Designing an antibody against a YCII-related protein

The target is a YCII-related domain-containing protein from Gammaproteobacteria. Its site combines strands, helices and loops, including a stretch rich in proline and tyrosine.

Target sequence: MQREADSVKRYGIRMTLPEGDPFRAPHLLGPHWEEIQWFDSARERDEALECMRNPPPYYRRGDAATLVYEKVER

Starting antibody Fv: VH: QVQLQESGPGLVKPSQTLSLTCSFSGFSLSSPTNLVGWIRQPSGKGLEWLAHIDFKDVKYYNPSLKSRLTISKDTSKNQVSLKITSVTAADTAVYFCARTRVYNYAIDSWGQGTLVTVSS VL: DIQMTQSTSSLSASVGDRVTITCRASQSVGVHLNWYQQKPGKAVKLLIYWTKFLHSGVPSRFSGSGSGTDYTLTISSLQQEDFATYFCQQVYSLPLTFGQGTKLEIK

A model of the two together, with the target as the first chain:
Amino acid sequence: MQREADSVKRYGIRMTLPEGDPFRAPHLLGPHWEEIQWFDSARERDEALECMRNPPPYYRRGDAATLVYEKVER
Amino acid sequence: QVQLQESGPGLVKPSQTLSLTCSFSGFSLSSPTNLVGWIRQPSGKGLEWLAHIDFKDVKYYNPSLKSRLTISKDTSKNQVSLKITSVTAADTAVYFCARTRVYNYAIDSWGQGTLVTVSS
Amino acid sequence: DIQMTQSTSSLSASVGDRVTITCRASQSVGVHLNWYQQKPGKAVKLLIYWTKFLHSGVPSRFSGSGSGTDYTLTISSLQQEDFATYFCQQVYSLPLTFGQGTKLEIK
């Protein structure tokens, strides 16, 4: 299978639920739910991570899922 | 492929309630990374954010309109609805359904919009 | 409420021109500034998020910059398909607010 140009982005940020989050329950998102955002460069990925860890004030963490962000590469 | 499609009445009489439904595909509101909401645009004018809702049913409203707005969702049907009570001519606009991503609060997918006219 | 001002409502330019569209916030919004493109009869498109990050599929001739209260969208070499209305949006505080729009016209 030929890969598309967008599939060659190598620098990612993996989003997961923190340990103890009720949404990890098997009938909800499960303990292994994840989503990954991919970027063209490590610098862009690192800058994006800084932004993700400093969300707008109106997004209250207690009212919505608190996501864990981790760097990944492929 | 993410798609959103608005459904609305076209015409509404003043003082009645305007009801809109958004049907979407290619993502789910069961995921914590998505919000779905509504933006409107009166003819020849700017964009006005109305409301959005997240996977935990937390609802965010434009304060200037909050007393007249109700947003709700049906996650199993991939639908989000908006009601606006006591409409006037000022509510005449194109109404867009839109997906906002939680991590950057950007609206990365918009419906094509549906025109609602409030007229006697 | 944070007001977003696009002081230029209409801008005329030719294919190949470098175009700059400005947006000013009534108070600091930091990185939390997005840009959108709207064409008649088409779905609105996200161009830029976090002031300077290009959304997937957006041509590299688009760029964004700014901080605090002053932001710009730049098109380095204008193309025929770039004639549209451009909106900035702050996502720092509720209500989420848009600039009034800048219509880019061929001239």

The structures and binding effects described here are computed predictions, not experimental measurements. Numbering is sequential along each chain rather than by an antibody scheme. Each variant is made from, and compared with, the best design so far, called the template.

1. Problem: If I introduce light-chain V91A, does predicted binding go down? Solution: No, it goes up. Valine and alanine alike only graze target Pro56 and Tyr58, but other contacts shift. Heavy-chain Thr33, Leu35 and Tyr60 gain contacts with target Met15, Tyr59 and Tyr58, respectively, while heavy-chain Tyr105 leaves target Tyr58. The smaller side chain may let the surrounding loops settle closer. This variant becomes the template.

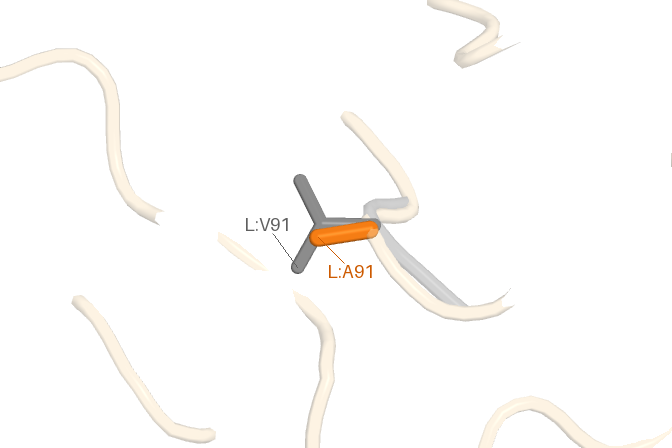
Light-chain V91A, with the old side chain gray and the new one orange; target residues, blue in close-ups, are too distant to appear here. Dashes in these pictures mark polar contacts in a single prediction; the text goes by what most predictions agree on, which may be fewer bonds.

2. Problem: Does light-chain K52R strengthen or weaken the modelled complex? Solution: It does neither. Arginine keeps the salt bridge that lysine makes with target Glu47, so either positive side chain seems to serve beside this helix. The template keeps lysine.

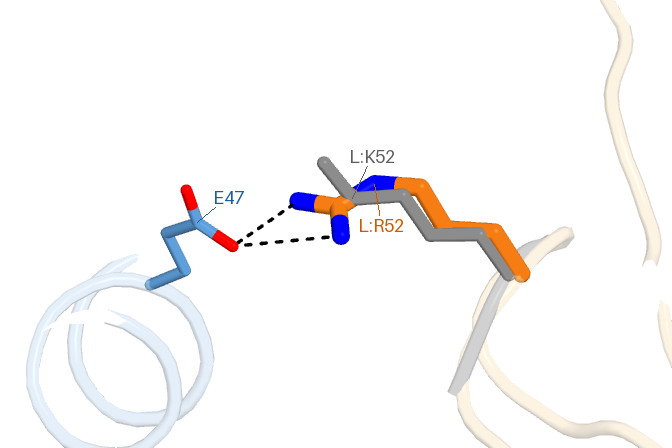
Light-chain K52R with target Glu47.

3. Problem: Can you tell me whether the light-chain A91Y variant is predicted to bind less or more avidly than the template? Solution: Less avidly. Tyrosine rests against target Pro56, which alanine hardly reaches, but heavy-chain Leu35 loses target Tyr59 and light-chain Leu96 loses target Tyr58. A large ring in this part of CDR-L3 probably displaces its neighbours.

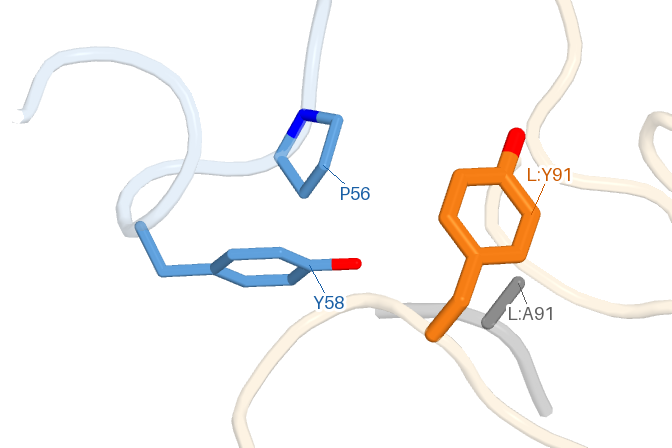
Light-chain A91Y with target Pro56 and Tyr58.

4. Problem: True or false: the light-chain A91I variant is predicted to bind less tightly than the template. Solution: True. Isoleucine, like alanine, only brushes target Pro56 and Tyr58, while contacts with target Met15, Cys51 and Pro55 disappear elsewhere. Alanine outperforms valine, tyrosine and isoleucine, which suggests that room here is limited.

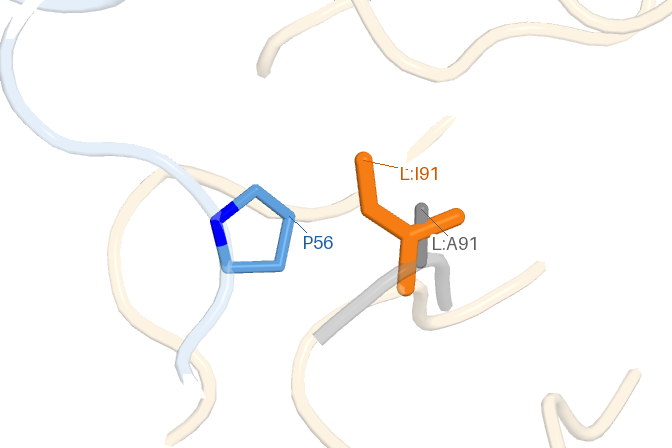
Light-chain A91I with target Pro56.

5. Problem: True or false: heavy-chain Y103V with light-chain Y92L would cost the antibody some predicted binding. Solution: True, binding is lost. Heavy-chain Tyr103 in CDR-H3 lies against target Met15, Gln37 and Met52 and hydrogen-bonds to the glutamine. Valine, short and without a hydroxyl, keeps only target Met15. In the light chain, leucine loosens tyrosine's contact with target Pro57. Either missing ring could account for the decline.

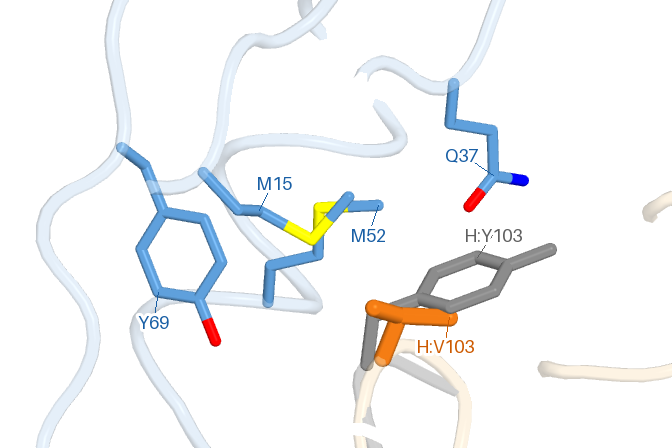
Heavy-chain Y103V with target Met15, Gln37, Met52 and Tyr69.

6. Problem: So if I introduce heavy-chain Y60M, does predicted binding go down? Solution: No, it holds steady. This CDR-H2 tyrosine meets target Tyr58 and Tyr59, whereas methionine meets only the first. A flexible hydrophobic side chain apparently suffices, but the template keeps tyrosine.

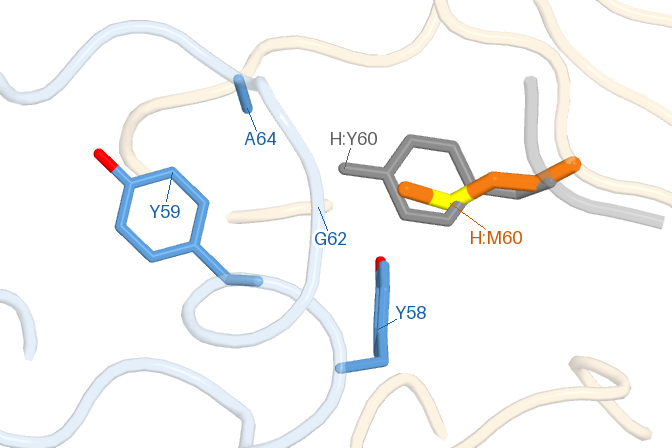
Heavy-chain Y60M with target Tyr58, Tyr59, Gly62 and Ala64.

7. Problem: Do heavy-chain S31R and T33N together strengthen or weaken the modelled complex? Solution: They weaken it greatly. In CDR-H1, arginine reaches target Leu29, which serine only skims. Asparagine preserves threonine's hydrogen bond to target Glu35 but loses its close fit against target Met15, Trp33 and Glu35. Contacts with target Leu67 and Tyr59 also go elsewhere. Threonine's methyl-bearing branch may matter alongside its hydrogen bond, though the two substitutions cannot be separated.

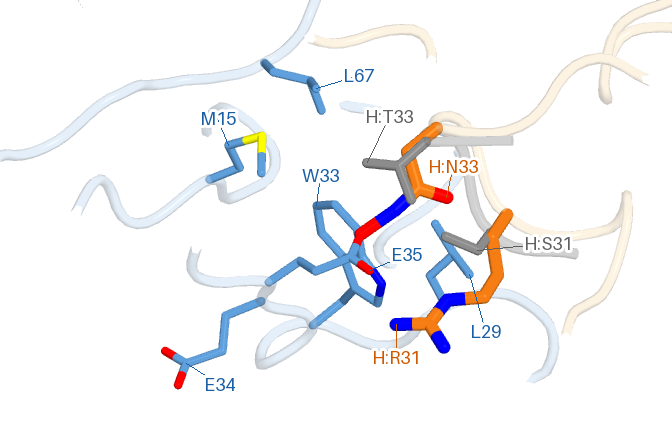
Heavy-chain S31R and T33N with target residues including Met15, Leu29, Trp33 and Glu35.

8. Problem: Would you expect the heavy-chain P32K variant to bind less or more avidly than the template? Solution: Far less avidly, by prediction. Proline nestles among target Leu29, Trp33 and Leu67. Lysine instead forms a salt bridge with target Asp21, contacts target Phe23, Ala65 and Thr66, and hydrogen-bonds to that threonine's backbone. Neighbouring heavy-chain Thr33 loses its fit against target Met15 and Glu35. The new bonds seem a poor exchange for a compact, rigid ring in a hydrophobic patch.

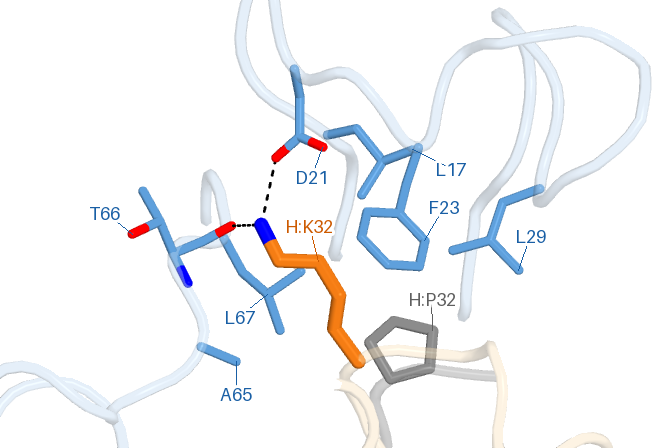
Heavy-chain P32K with target residues including Asp21, Phe23, Leu29 and Thr66.

9. Problem: True or false: the variant with heavy-chain P32E and T33K is predicted to bind less tightly than the template. Solution: True. Glutamate gives up proline's hydrophobic contacts and merely grazes target Leu29. Lysine leaves threonine's partners, target Met15, Trp33 and Glu35, for target Leu29, Leu67 and the Thr66 backbone. New contacts elsewhere, with target Asp63 and Phe39, apparently cannot make up for rearranging CDR-H1.

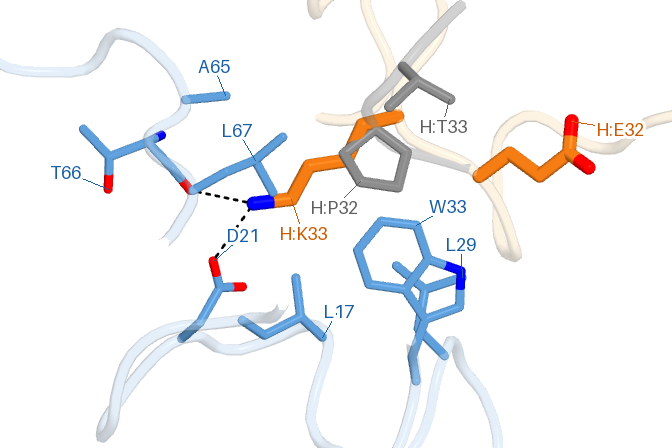
Heavy-chain P32E and T33K with target residues including Leu29, Trp33, Thr66 and Leu67.

10. Problem: True or false: light-chain L94W would cost some predicted binding. Solution: True, binding is lost. Leucine sits against target Tyr58, while tryptophan manages only a glancing contact with target Tyr59. Light-chain Tyr92 gains target Pro56, but heavy-chain Leu35 and Tyr60 lose their hold on the target's tyrosine pair. The indole is probably too bulky where both chains close around this loop.

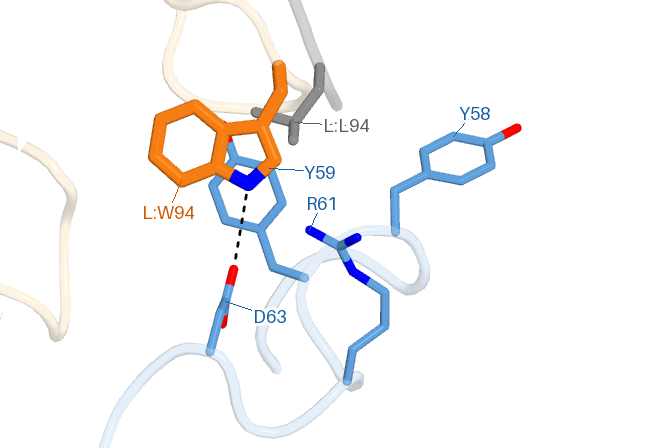
Light-chain L94W with target Tyr58, Tyr59, Arg61 and Asp63.

11. Problem: If I introduce heavy-chain T33K alone, does predicted binding go down? Solution: Yes, it drops sharply. Lysine still lies against target Trp33 and Glu35, but loses the hydrogen bond to the glutamate and forms no salt bridge despite its charge. Both this position and heavy-chain Tyr103 lose target Met15. Threonine's short reach and hydroxyl seem to suit this spot. The contacts do not clearly explain why lysine does less harm alongside heavy-chain P32E.

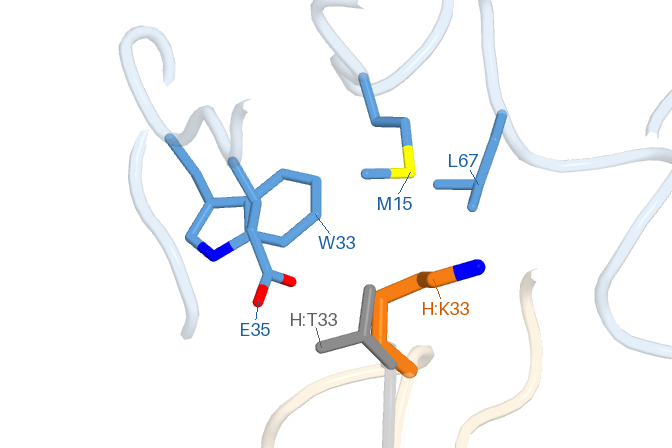
Heavy-chain T33K with target Met15, Trp33, Glu35 and Leu67.

12. Problem: Do light-chain H32Y and L96K together strengthen or weaken the modelled complex? Solution: They weaken it greatly. Tyrosine keeps histidine's hydrogen bond to the target Asn54 backbone and its contact with target Pro56, but loses target Pro55. Lysine scarcely meets target Tyr58, leucine's partner, and heavy-chain Tyr60 loses target Tyr58 and Tyr59. Placing a charge among these rings may be costly, but neither substitution is tested alone.

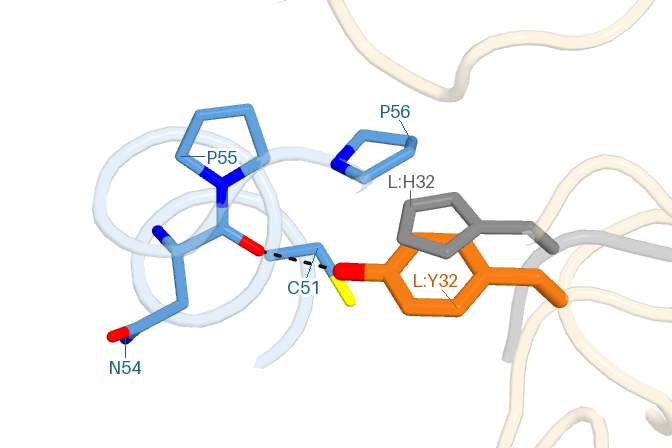
Light-chain H32Y with target Cys51, Asn54, Pro55 and Pro56.

13. Problem: May I ask whether the variant with heavy-chain D54N and Y105F is predicted to bind less or more avidly than the template? Solution: More avidly. Where aspartate only brushes the target, asparagine hydrogen-bonds to target Tyr59 and the Asp63 backbone. Phenylalanine keeps tyrosine's contacts with target Pro55, Pro56 and Tyr59. Heavy-chain Ser31 gains a hydrogen bond to target Glu35, heavy-chain His52 meets target Tyr58, and heavy-chain Pro32 trades target Leu67 for Ala65. A neutral amide that donates hydrogen bonds may help, as may shedding a hydroxyl among nonpolar rings, so the credit cannot be assigned. Both substitutions enter the template.

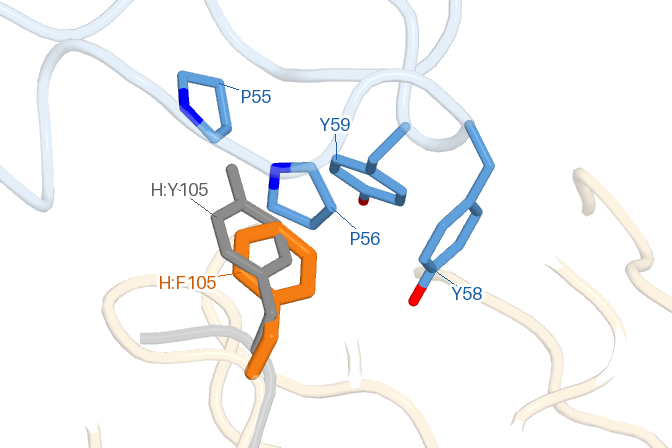
Heavy-chain Y105F with target Pro55, Pro56, Tyr58 and Tyr59.

14. Problem: True or false: the heavy-chain K56Y variant is predicted to bind less tightly than the template. Solution: True. Lysine leans on target Phe23 and hydrogen-bonds to the backbone of target Gly62 and Ala64. Tyrosine contacts target Phe23, Ala64 and Ala65 but makes neither bond, and heavy-chain Phe55 shifts from those alanines to target Leu29. Lysine's amino group probably anchors this backbone in a way the ring cannot.

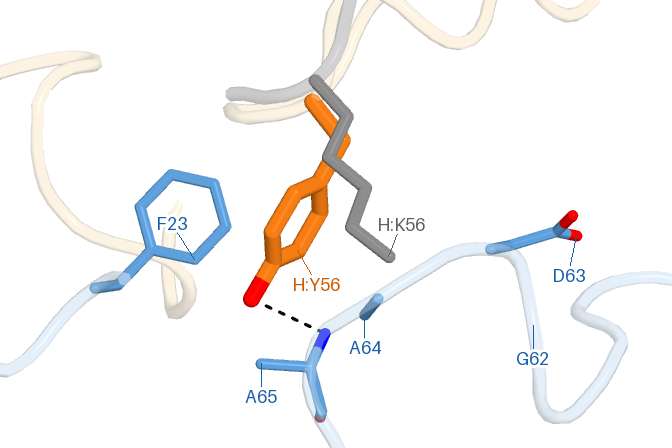
Heavy-chain K56Y with target residues including Phe23, Gly62, Ala64 and Ala65.

15. Problem: True or false: heavy-chain L35Y with light-chain Y49F would cost some predicted binding. Solution: True, and the loss is large. The new heavy-chain tyrosine contacts target Tyr59, as leucine does, while the light-chain framework position loses a faint contact with target Phe39. These local changes explain little. Elsewhere, heavy-chain Ser31, Thr33 and His52 lose interactions with target Glu35, Met15 and Tyr58, respectively. Crowding by the larger ring is plausible, though either substitution could be responsible.

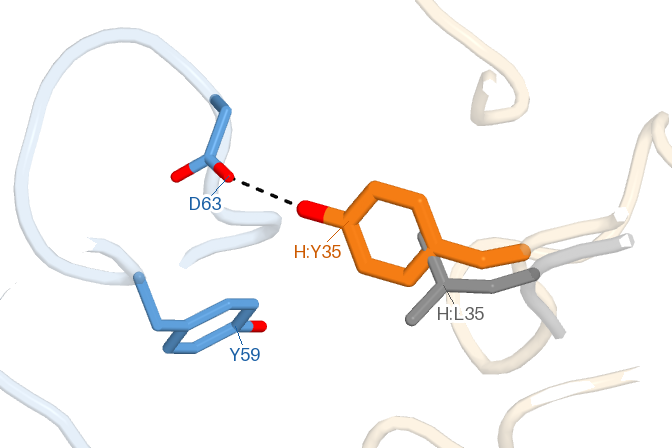
Heavy-chain L35Y with target Tyr59 and Asp63.

The best design overall is variant 13, which carries light-chain V91A and heavy-chain D54N and Y105F. It is predicted to bind far better than the starting antibody, and its interface is modelled with confidence.

Final design: VH: QVQLQESGPGLVKPSQTLSLTCSFSGFSLSSPTNLVGWIRQPSGKGLEWLAHINFKDVKYYNPSLKSRLTISKDTSKNQVSLKITSVTAADTAVYFCARTRVYNFAIDSWGQGTLVTVSS VL: DIQMTQSTSSLSASVGDRVTITCRASQSVGVHLNWYQQKPGKAVKLLIYWTKFLHSGVPSRFSGSGSGTDYTLTISSLQQEDFATYFCQQAYSLPLTFGQGTKLEIK

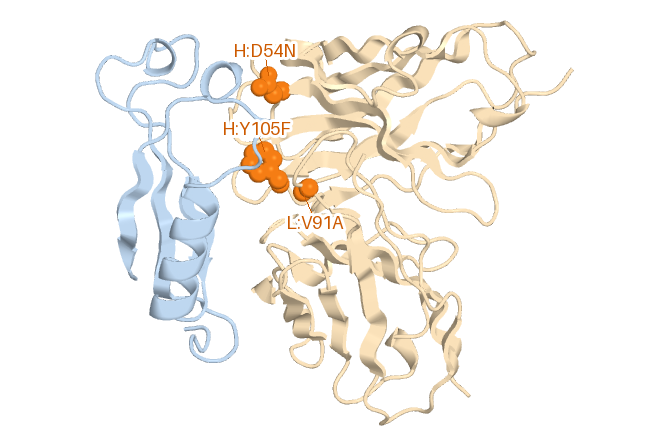
The final complex, with the target pale blue, the antibody pale orange and the side chains that differ from the start as orange spheres.

What does this target want from a binder? Around its loop from Pro55 to Tyr59, the predictions favor closely fitted, mostly hydrophobic side chains: heavy-chain Leu35 and Phe105 and light-chain His32, Tyr92, Leu94 and Leu96, with a small alanine at light-chain position 91. Near target Met15, Trp33, Glu35 and Gln37, they favor compact heavy-chain Pro32 and the hydroxyl-bearing heavy-chain Thr33 and Tyr103. The target backbone from Gly62 to Ala64 suits hydrogen-bond donors, here heavy-chain Asn54 and Lys56. Several of these preferences rest only on paired substitutions.

Heavy-chain Arg101 pairs with target Glu35, and light-chain Trp50 and Phe53 cover the target helix around Ala48, though none of the three is varied. Light-chain position 52 accepts lysine or arginine, and heavy-chain position 60 accepts tyrosine or methionine. The predictions argue against charges at heavy-chain positions 32 and 33, extra bulk at light-chain positions 91 and 94, and a ring that displaces the backbone hydrogen bonds of heavy-chain Lys56.